User: The target is a bacterial putative gamma-glutamylcyclotransferase: MADIFTYGSLMYTPVWNTVASGGYKKSFATLENYVRRAVINQEYPVVLPQKNSVGVKGVVYFAVNQTDIRRLDEFEGIYYIRKREPVILENMKTIHAEVYILNDIYSAIASDEEWDQSHFEKSGITIFLTNYNGFSR

The starting binder is a nanobody, numbered sequentially: QVQLQESGGGLVQAGGSLRLSCAVSGITISRFDMYWYRQAPGKQRELVAIIFINGNTIYADSAKGRFTISRDNTKNTVYLQMDNLKPEDTAVYYCNAATRYEAYWGQGTQVTVSS

In silico complex, binder last:
């Protein structure tokens, strides 16, 4: 089991439910020393290390089971690696959650633009789910 | 079976030019982002250039203004034109085809730039 910090498409229930089958408690959290960037030509983001940043706001899912972690790894694909990082909860406590970080070999897919979360909520979710082939258990 | 075969490497004097080719079989490159990487002895593999599915390109700082990536989808082939070569460009150059879920690598071609 691990706590999973999400900062992009997996923050949204329609996306999460296409990947994970378990029910998990969740909370808002902040990932410090990273910035969130749009992936070139895509509706989803990545995070990159950046010292002294304001941090990345996201959602942590608690105690995610191994079966669903494997499904999340498959969903995220080869552009990401899963790394254990400190995240700060709303009550200011720090926990260590696992975060899907941009794989360095593919670092150039990150644009210089911040990910447009409002666009994703309005229309990007539909585009994303249309292009996603579903998840085989 | 997927194969990426690089060619066009060799020995060249500083200031010279080479054109690398990556002939691809088993996949259709029009559905992939295409990459050139290089690796010098004792160093980590580093990006040189990308050409995305939509035709947009990105270059590493070391390659900007000297190298040009292109693709020919009808020949299923990707190219790297390397001009004004420098000794620090000496490396094995690798072609890579990738999507979010799959990646394929060539075996590489040696480029050696003499001073």
């Amino acid at each position: 089991m691990a706590d999973i910090f999400t900062y992009g498409s997996l923050m949204y229930t329609p996306v999460w439910n296409t990947v994970a089958s378990g029910g998990y408690k969740k909370s808002f959290a902040t990932l410090e020393n990273y910035v969130r960037r749009a992936v070139i030509n895509q509706e989803y983001p990545v995070v990159l290390p950046q010292k002294n940043s304001v941090g990345v706001k996201g959602v942590v899912y608690f105690a995610v089971n191994q079966t669903d972690i494997r499904r999340l790894d498959e969903f995220e694909g080869i552009y990401y690696i899963r790394k254990r990082e400190p995240v700060i909860l709303e009550n200011m406590k720090t926990i260590h959650a696992e975060v899907y970080i941009l794989n360095d070999i593919y670092s150039a897919i990150a644009s210089d633009e911040e990910w447009d979360q409002s666009h994703f909520e309005k229309s990007g979710i539909t585009i994303f789910l249309t292009n996603y082939n579903g998840f085989s258990r | 079976q997927v194969q990426l075969q690089e060619s066009g490497g060799g020995l060249v004097q500083a200031g010279g030019s080479l054109r690398l080719s990556c002939a691809v079989s088993g996949i259709t490159i029009s559905r992939f982002d295409m990459y050139w990487y290089r690796q010098a002895p004792g160093k980590q593999r580093e990006l040189v250039a990308i050409i995305f599915i939509n035709g947009n390109t990105i270059y590493a700082d070391s390659a900007k203004g000297r190298f040009t990536i292109s693709r020919d989808n009808t020949k299923n082939t990707v190219y790297l034109q390397m001009d004004n070569l420098k000794p620090e460009d000496t490396a094995v150059y690798y072609c890579n085809a990738a999507t979010r879920y799959e990646a394929y690598w060539g075996q590489g071609t040696q480029v050696t730039v003499s001073s």

All structures and binding outcomes here are computed predictions rather than measurements.

The binder's Phe52, in CDR2, rests against target Ile40. How would binding shift with F52W?

Advisor: It would probably not shift, so the starting design remains the incumbent. Trp52 keeps Ile40 and reaches target Ile109, but binder Ile50 loses its contact with target Ala108. The gain and loss may cancel.

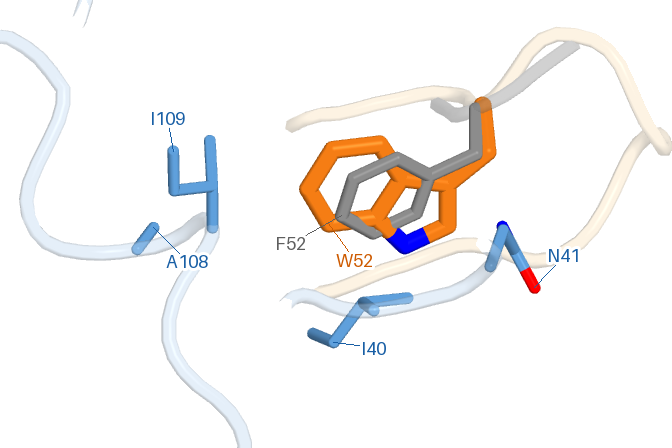
F52W near target Ile40, Asn41, Ala108 and Ile109, with the old side chain gray, the new one orange and the target blue. These views use one predicted model apiece and draw its polar contacts as dashes; only those that persist from model to model count as bonds in the text.

User: Which way does affinity move if that same Phe52 takes the substitution F52P?

Advisor: Downward, by prediction. Pro52 makes no lasting contact with the target, although binder Asp33 gains a hydrogen bond to target Tyr79. Proline is probably too short to cover Ile40.

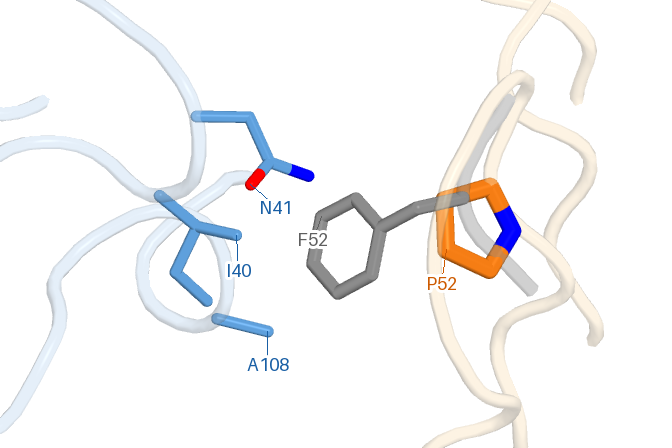
F52P with target Ile40, Asn41 and Ala108.

User: In CDR3, binder Thr99 grazes target Ile78 and Tyr79. Does T99S weaken or strengthen the grip?

Advisor: It is predicted to weaken it. The design has no reliable placement on the target, so its contacts cannot be read. Threonine's branched side chain may help hold the loop in shape.

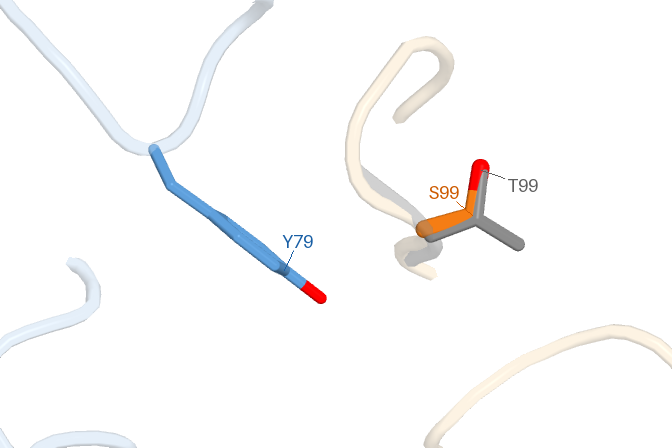
T99S beside target Tyr79.

User: Binder Asn54, in CDR2, hydrogen-bonds to target Asn41. True or false: the N54D design binds less tightly than the incumbent.

Advisor: False; it is predicted to bind more tightly and becomes the incumbent. Asp54 bonds to the same Asn41. A carboxylate suits an amide partner, but the unchanged contact leaves the gain unexplained.

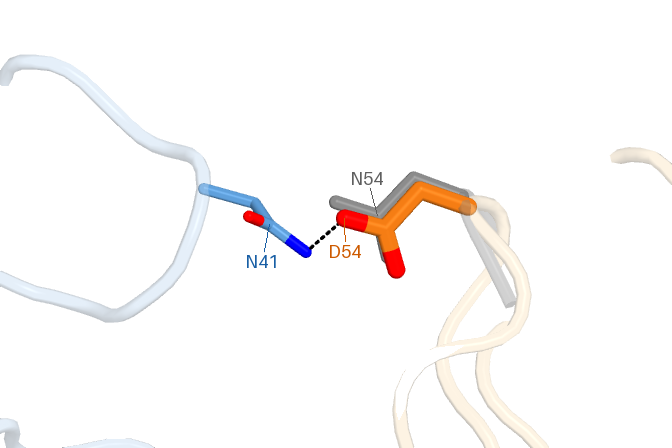
N54D beside target Asn41.

User: In CDR3, Thr99 brushes target Ile78 and Tyr79, and Ala103 brushes Ile78 and Tyr106. Binder Tyr101 lies against target Phe75 and Gly77 and hydrogen-bonds to the Phe75 backbone. Evaluate T99N, Y101W and A103G together: better, worse or equivalent?

Advisor: A far worse binder, as modelled. Trp101 bonds to the backbone of target Glu74 and Phe75 but loses the tyrosine's packing, while Asn99 and Gly103 keep the same light contacts. Since T99S also hurt, losing Thr99 is a suspect, though this design cannot isolate it.

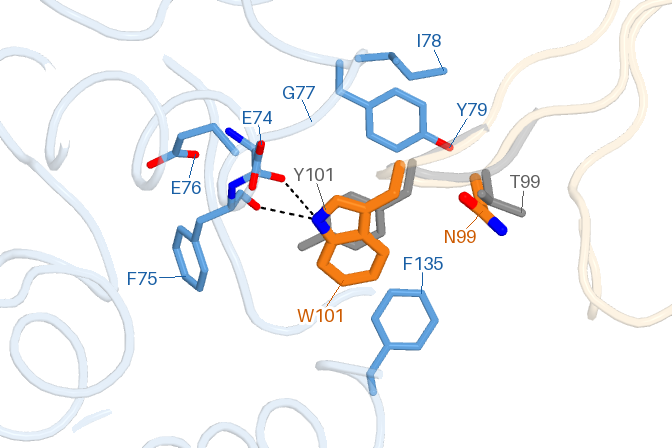
Y101W and T99N with target Glu74, Phe75, Gly77, Ile78, Tyr79 and Phe135.

User: Binder Phe52 still sits against target Ile40. Would you keep F52N or drop it?

Advisor: Drop it; predicted binding suffers badly, and no dependable binding arrangement emerges. A small polar amide is probably a poor substitute for a hydrophobic ring beside isoleucine.

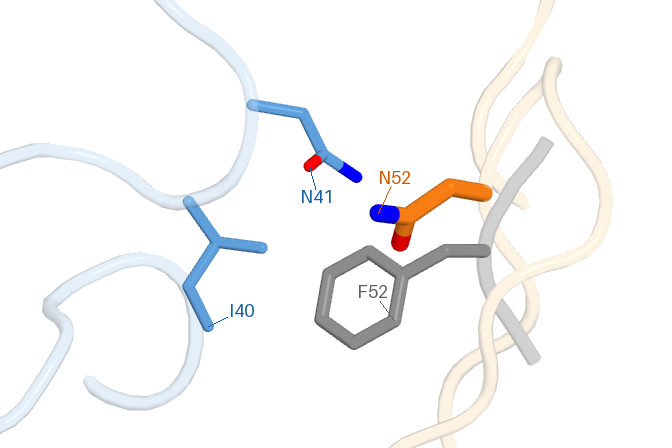
F52N with target Ile40 and Asn41.

User: Binder Tyr101 contacts target Phe75 and Gly77, Glu102 skims Ile78, and Ala103 skims Ile78 and Tyr106. How would binding shift with Y101W, E102R and A103G?

Advisor: It would probably strengthen, and all three substitutions join Asp54 in the new incumbent. Trp101 bonds to the backbone of target Glu74 and Phe75 and now also nestles against Tyr132 and Phe135. Arg102 lightly touches target Ile78 and Ser136, and Gly103 keeps alanine's faint contacts.

The larger ring plausibly suits this aromatic patch. However, Y101W and A103G also appeared in the much weaker T99N design, so retaining Thr99, adding Arg102, or both seem to matter.

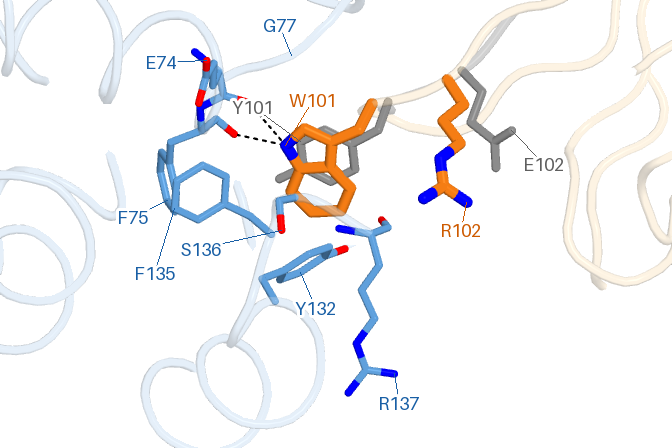
Y101W and E102R with target Glu74, Phe75, Tyr132, Phe135 and Ser136.

User: Binder Asp54 bonds to target Asn41, Trp101 meets Glu74, Phe75, Tyr132 and Phe135, and Arg102 grazes Ile78 and Ser136. Which way does affinity move with D54N, W101Y and R102E?

Advisor: Sharply downward in the prediction. Asn54 still bonds to Asn41, and Glu102 brushes only Ile78. Tyr101 lies against Phe75, Gly77 and Phe135 and keeps the Phe75 backbone bond, but misses Glu74 and Tyr132. This is the starting binder with only A103G, so the glycine alone seems not to account for the earlier gains.

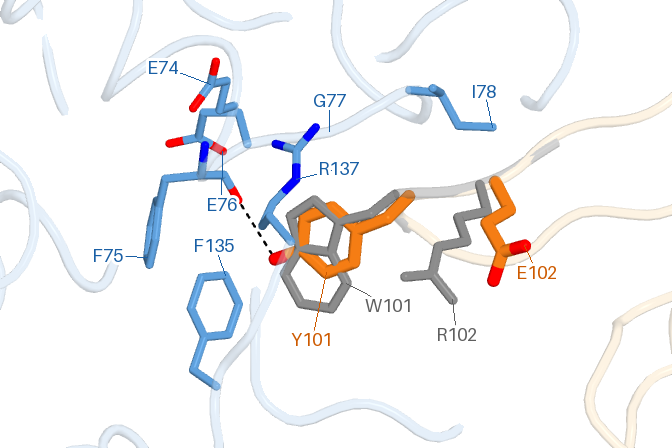
W101Y and R102E with target Glu74, Phe75, Gly77, Ile78 and Phe135.

User: Does F52Y, at the binder ring that covers target Ile40, weaken or strengthen the grip?

Advisor: It weakens the modelled grip greatly. Tyr52 hydrogen-bonds to the backbone of target Ala108 and gives up Ile40. Proline lost that packing too, while tryptophan kept it and held level, so covering Ile40 appears to matter more than adding a polar bond.

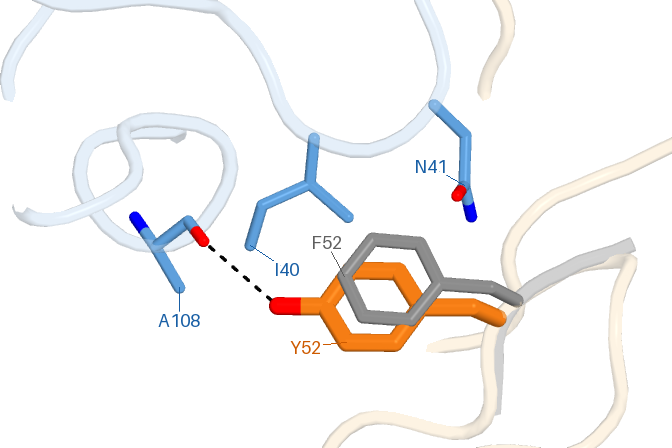
F52Y with target Ile40, Asn41 and Ala108.

User: Binder Ile58, in CDR2, skims target Ile40 and Ala108. Trp101 occupies the aromatic patch, and Arg102 brushes target Ile78 and Ser136. True or false: a design with I58L, W101A and R102S binds less tightly than the incumbent.

Advisor: True, it is expected to bind less tightly. Leu58 just reaches Ala108, while Ala101 and Ser102 only graze Ile78. Losing tryptophan's packing and backbone bonds is the likeliest cause, though the substitutions are not separated.

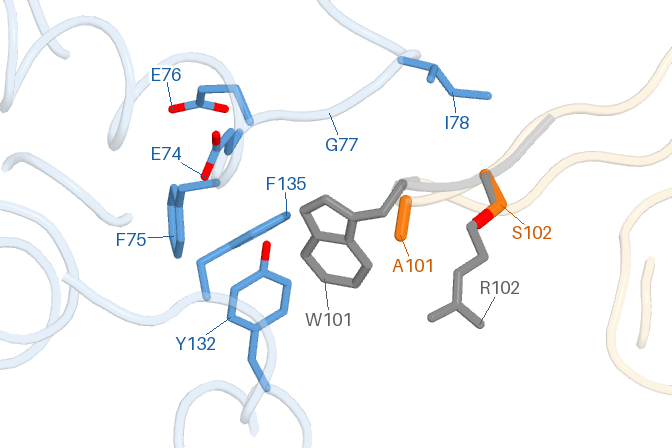
W101A and R102S with target Glu74, Phe75, Ile78, Tyr132 and Phe135.

User: Binder Ile58 has only that light contact with target Ile40 and Ala108. Evaluate I58K: better, worse or equivalent?

Advisor: A better binder by prediction, and the new incumbent. Lys58 hydrogen-bonds to the backbone of target Ala108 and Ala110. Its long chain probably carries an amino group to carbonyl oxygens, a pairing that neither isoleucine nor leucine can offer.

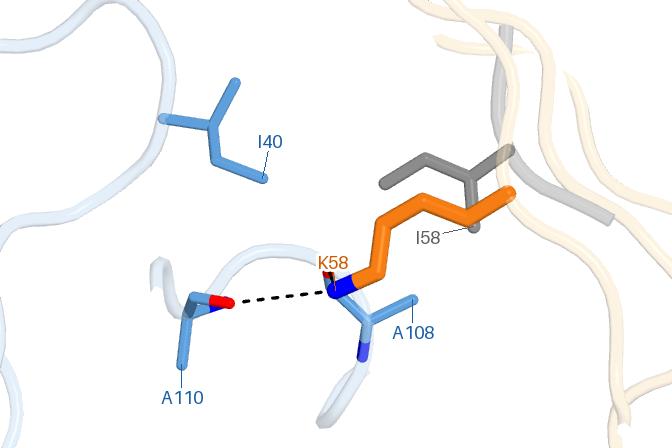
I58K with target Ile40, Ala108 and Ala110.

User: Binder Thr28, in CDR1, has no persistent target contact. Would you keep T28S or drop it?

Advisor: Either way; predicted binding is about the same, and the incumbent retains Thr28. Ser28 also stays clear of the target, which probably explains the indifference.

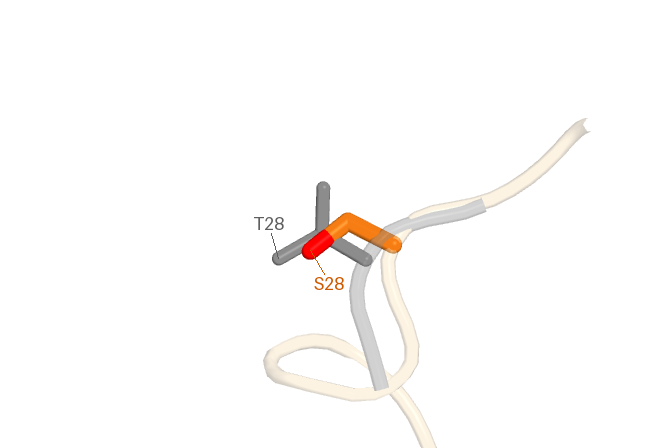
T28S, with no target residue close enough to draw.

User: Binder Asp54 hydrogen-bonds to target Asn41. How would binding shift with D54Y?

Advisor: It would probably stay level, leaving the incumbent in place. Tyr54 leans on Asn41 instead of bonding to it. Binder Asp33 gains a hydrogen bond to target Tyr79, and Lys58 settles against target Ile40. These contacts may offset the lost bond, and a negative charge at 54 appears dispensable.

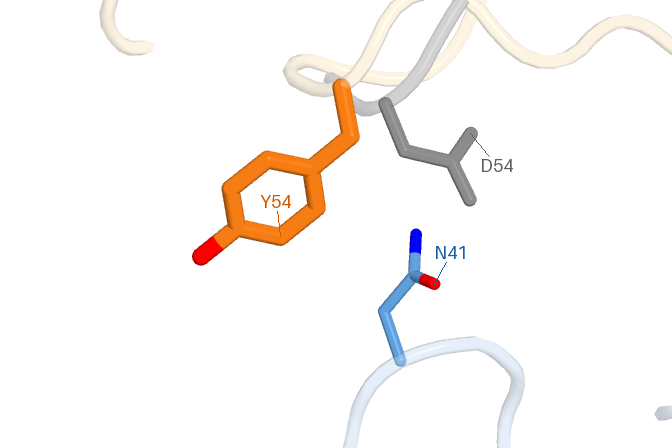
D54Y beside target Asn41.

User: Binder Ala98, in CDR3, sits against target Tyr106. Which way does affinity move with A98G?

Advisor: Steeply downward, as computed. Gly98 loses Tyr106 and only brushes target Tyr79. Removing the methyl group probably leaves a gap against the ring, and glycine may also loosen the loop's base.

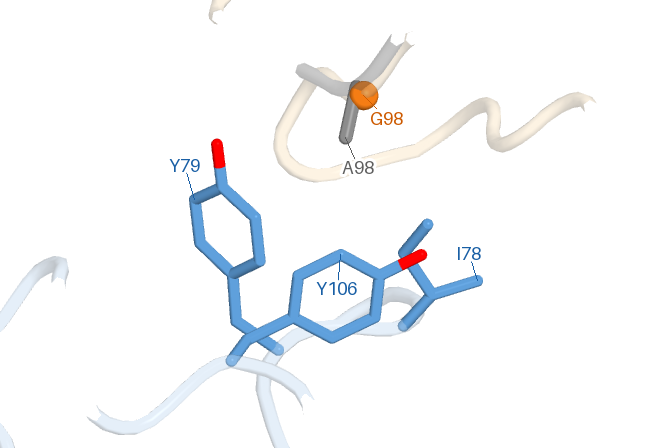
A98G with target Ile78, Tyr79 and Tyr106.

User: Binder Phe32, in CDR1, makes no regular contact with the target. Does F32Y weaken or strengthen the grip?

Advisor: Neither; the predicted grip is essentially unchanged, and the incumbent stands. Tyr32 also stays off the target, so its hydroxyl apparently finds no partner there.

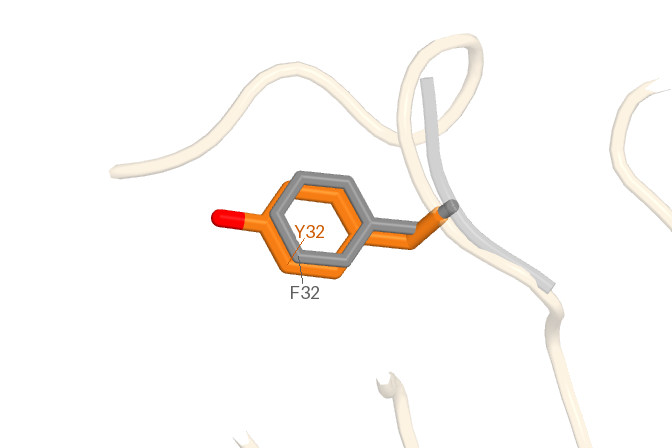
F32Y, with no target residue near enough to show.

User: Binder Asp33, in CDR1, grazes target Tyr79, and Arg102 grazes Ile78. Binder Arg100, in CDR3, packs against target Tyr44, Glu76 and Tyr79 and forms a salt bridge with Glu76. It also hydrogen-bonds to the backbone of Phe75 and Glu76, and pairs its own backbone with that of Ile78. True or false: a design with D33S, R100L and R102S binds less tightly than the incumbent.

Advisor: True, it is predicted to bind far less tightly, and the binder changes position. Leu100 lands against target Tyr12, Glu121 and Ile125, and both it and Ser102 form backbone hydrogen bonds with Thr13. Ser33 has no stable contact, and binder Ile50 leaves target Ala108. Leucine cannot reproduce arginine's charged network, which makes R100L the likeliest cause, although it is not tested alone.

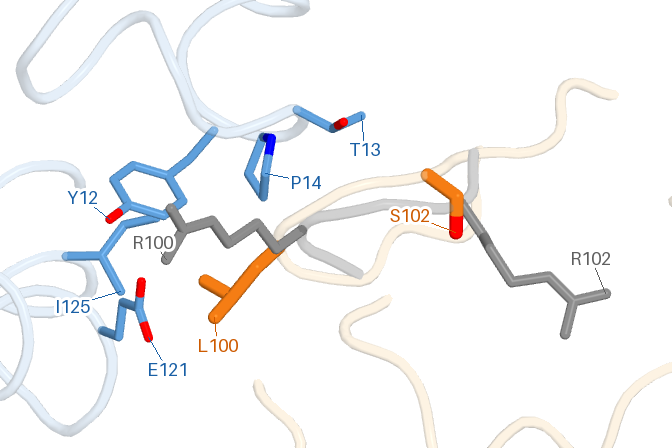
R100L and R102S with target Tyr12, Thr13, Pro14, Glu121 and Ile125, the old binder overlaid on the new pose.

User: Binder Asp54 still bonds to target Asn41. Evaluate D54Q: better, worse or equivalent?

Advisor: Equivalent in the prediction, so Asp54 stays. Gln54 both bonds to Asn41 and packs against it, while binder Asn56 and Asp33 gain hydrogen bonds to target Asn41 and Tyr79, respectively. With tyrosine and glutamine both matching aspartate, the position looks tolerant, and the contacts do not explain why asparagine fared worse.

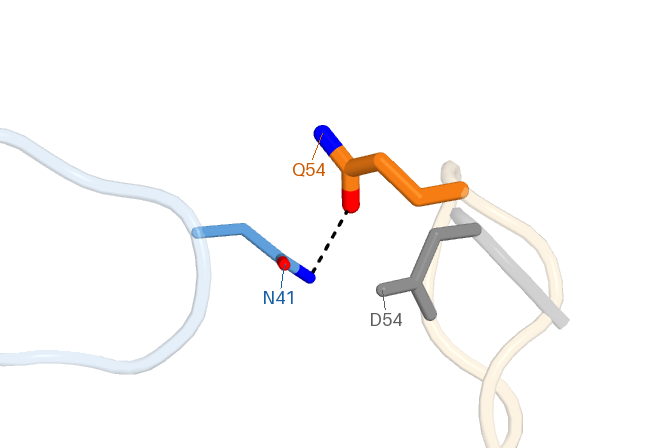
D54Q beside target Asn41.

User: Which design is best overall, and what does this target want from a binder?

Advisor: The best carries N54D, I58K, Y101W, E102R and A103G. It is predicted to bind far better than the starting nanobody, with a confidently modelled interface.

Its sequence is: QVQLQESGGGLVQAGGSLRLSCAVSGITISRFDMYWYRQAPGKQRELVAIIFIDGNTKYADSAKGRFTISRDNTKNTVYLQMDNLKPEDTAVYYCNAATRWRGYWGQGTQVTVSS

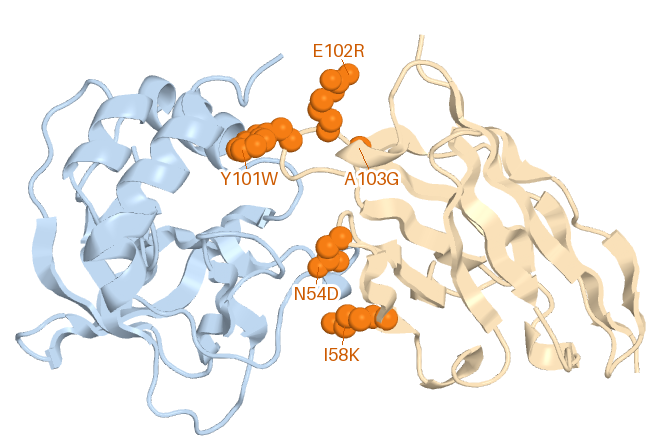
The whole final complex, with the target pale blue, the binder pale orange and the side chains that differ from the start as orange spheres.

The predictions favor a CDR3 anchored by Arg100, whose charge and hydrogen bonds suit target Glu76 and the neighboring backbone. Beside it they favor Trp101, reaching target Tyr132 and Phe135, in combination with Arg102 and Gly103, whose separate contributions are uncertain. Ala98 supplies a methyl group against target Tyr106, and threonine is preferred at 99 despite its light contacts.

In CDR2, they favor phenylalanine or tryptophan at 52 to cover target Ile40, and lysine at 58 to bond with the backbone of Ala108 and Ala110. Aspartate, glutamine or tyrosine at 54 can each engage target Asn41. Binder Tyr35 on target Tyr106, Tyr37 and Trp105 on Ile105, and Ile50 on Ala108 complete the interface, though none is varied here. Conservative substitutions at binder positions 28 and 32 make little difference.

The predictions argue against proline, asparagine or tyrosine at 52, glycine at 98 and serine at 99. Less directly, since these come with other substitutions, they also disfavor asparagine at 99 and giving up Arg100 or Trp101.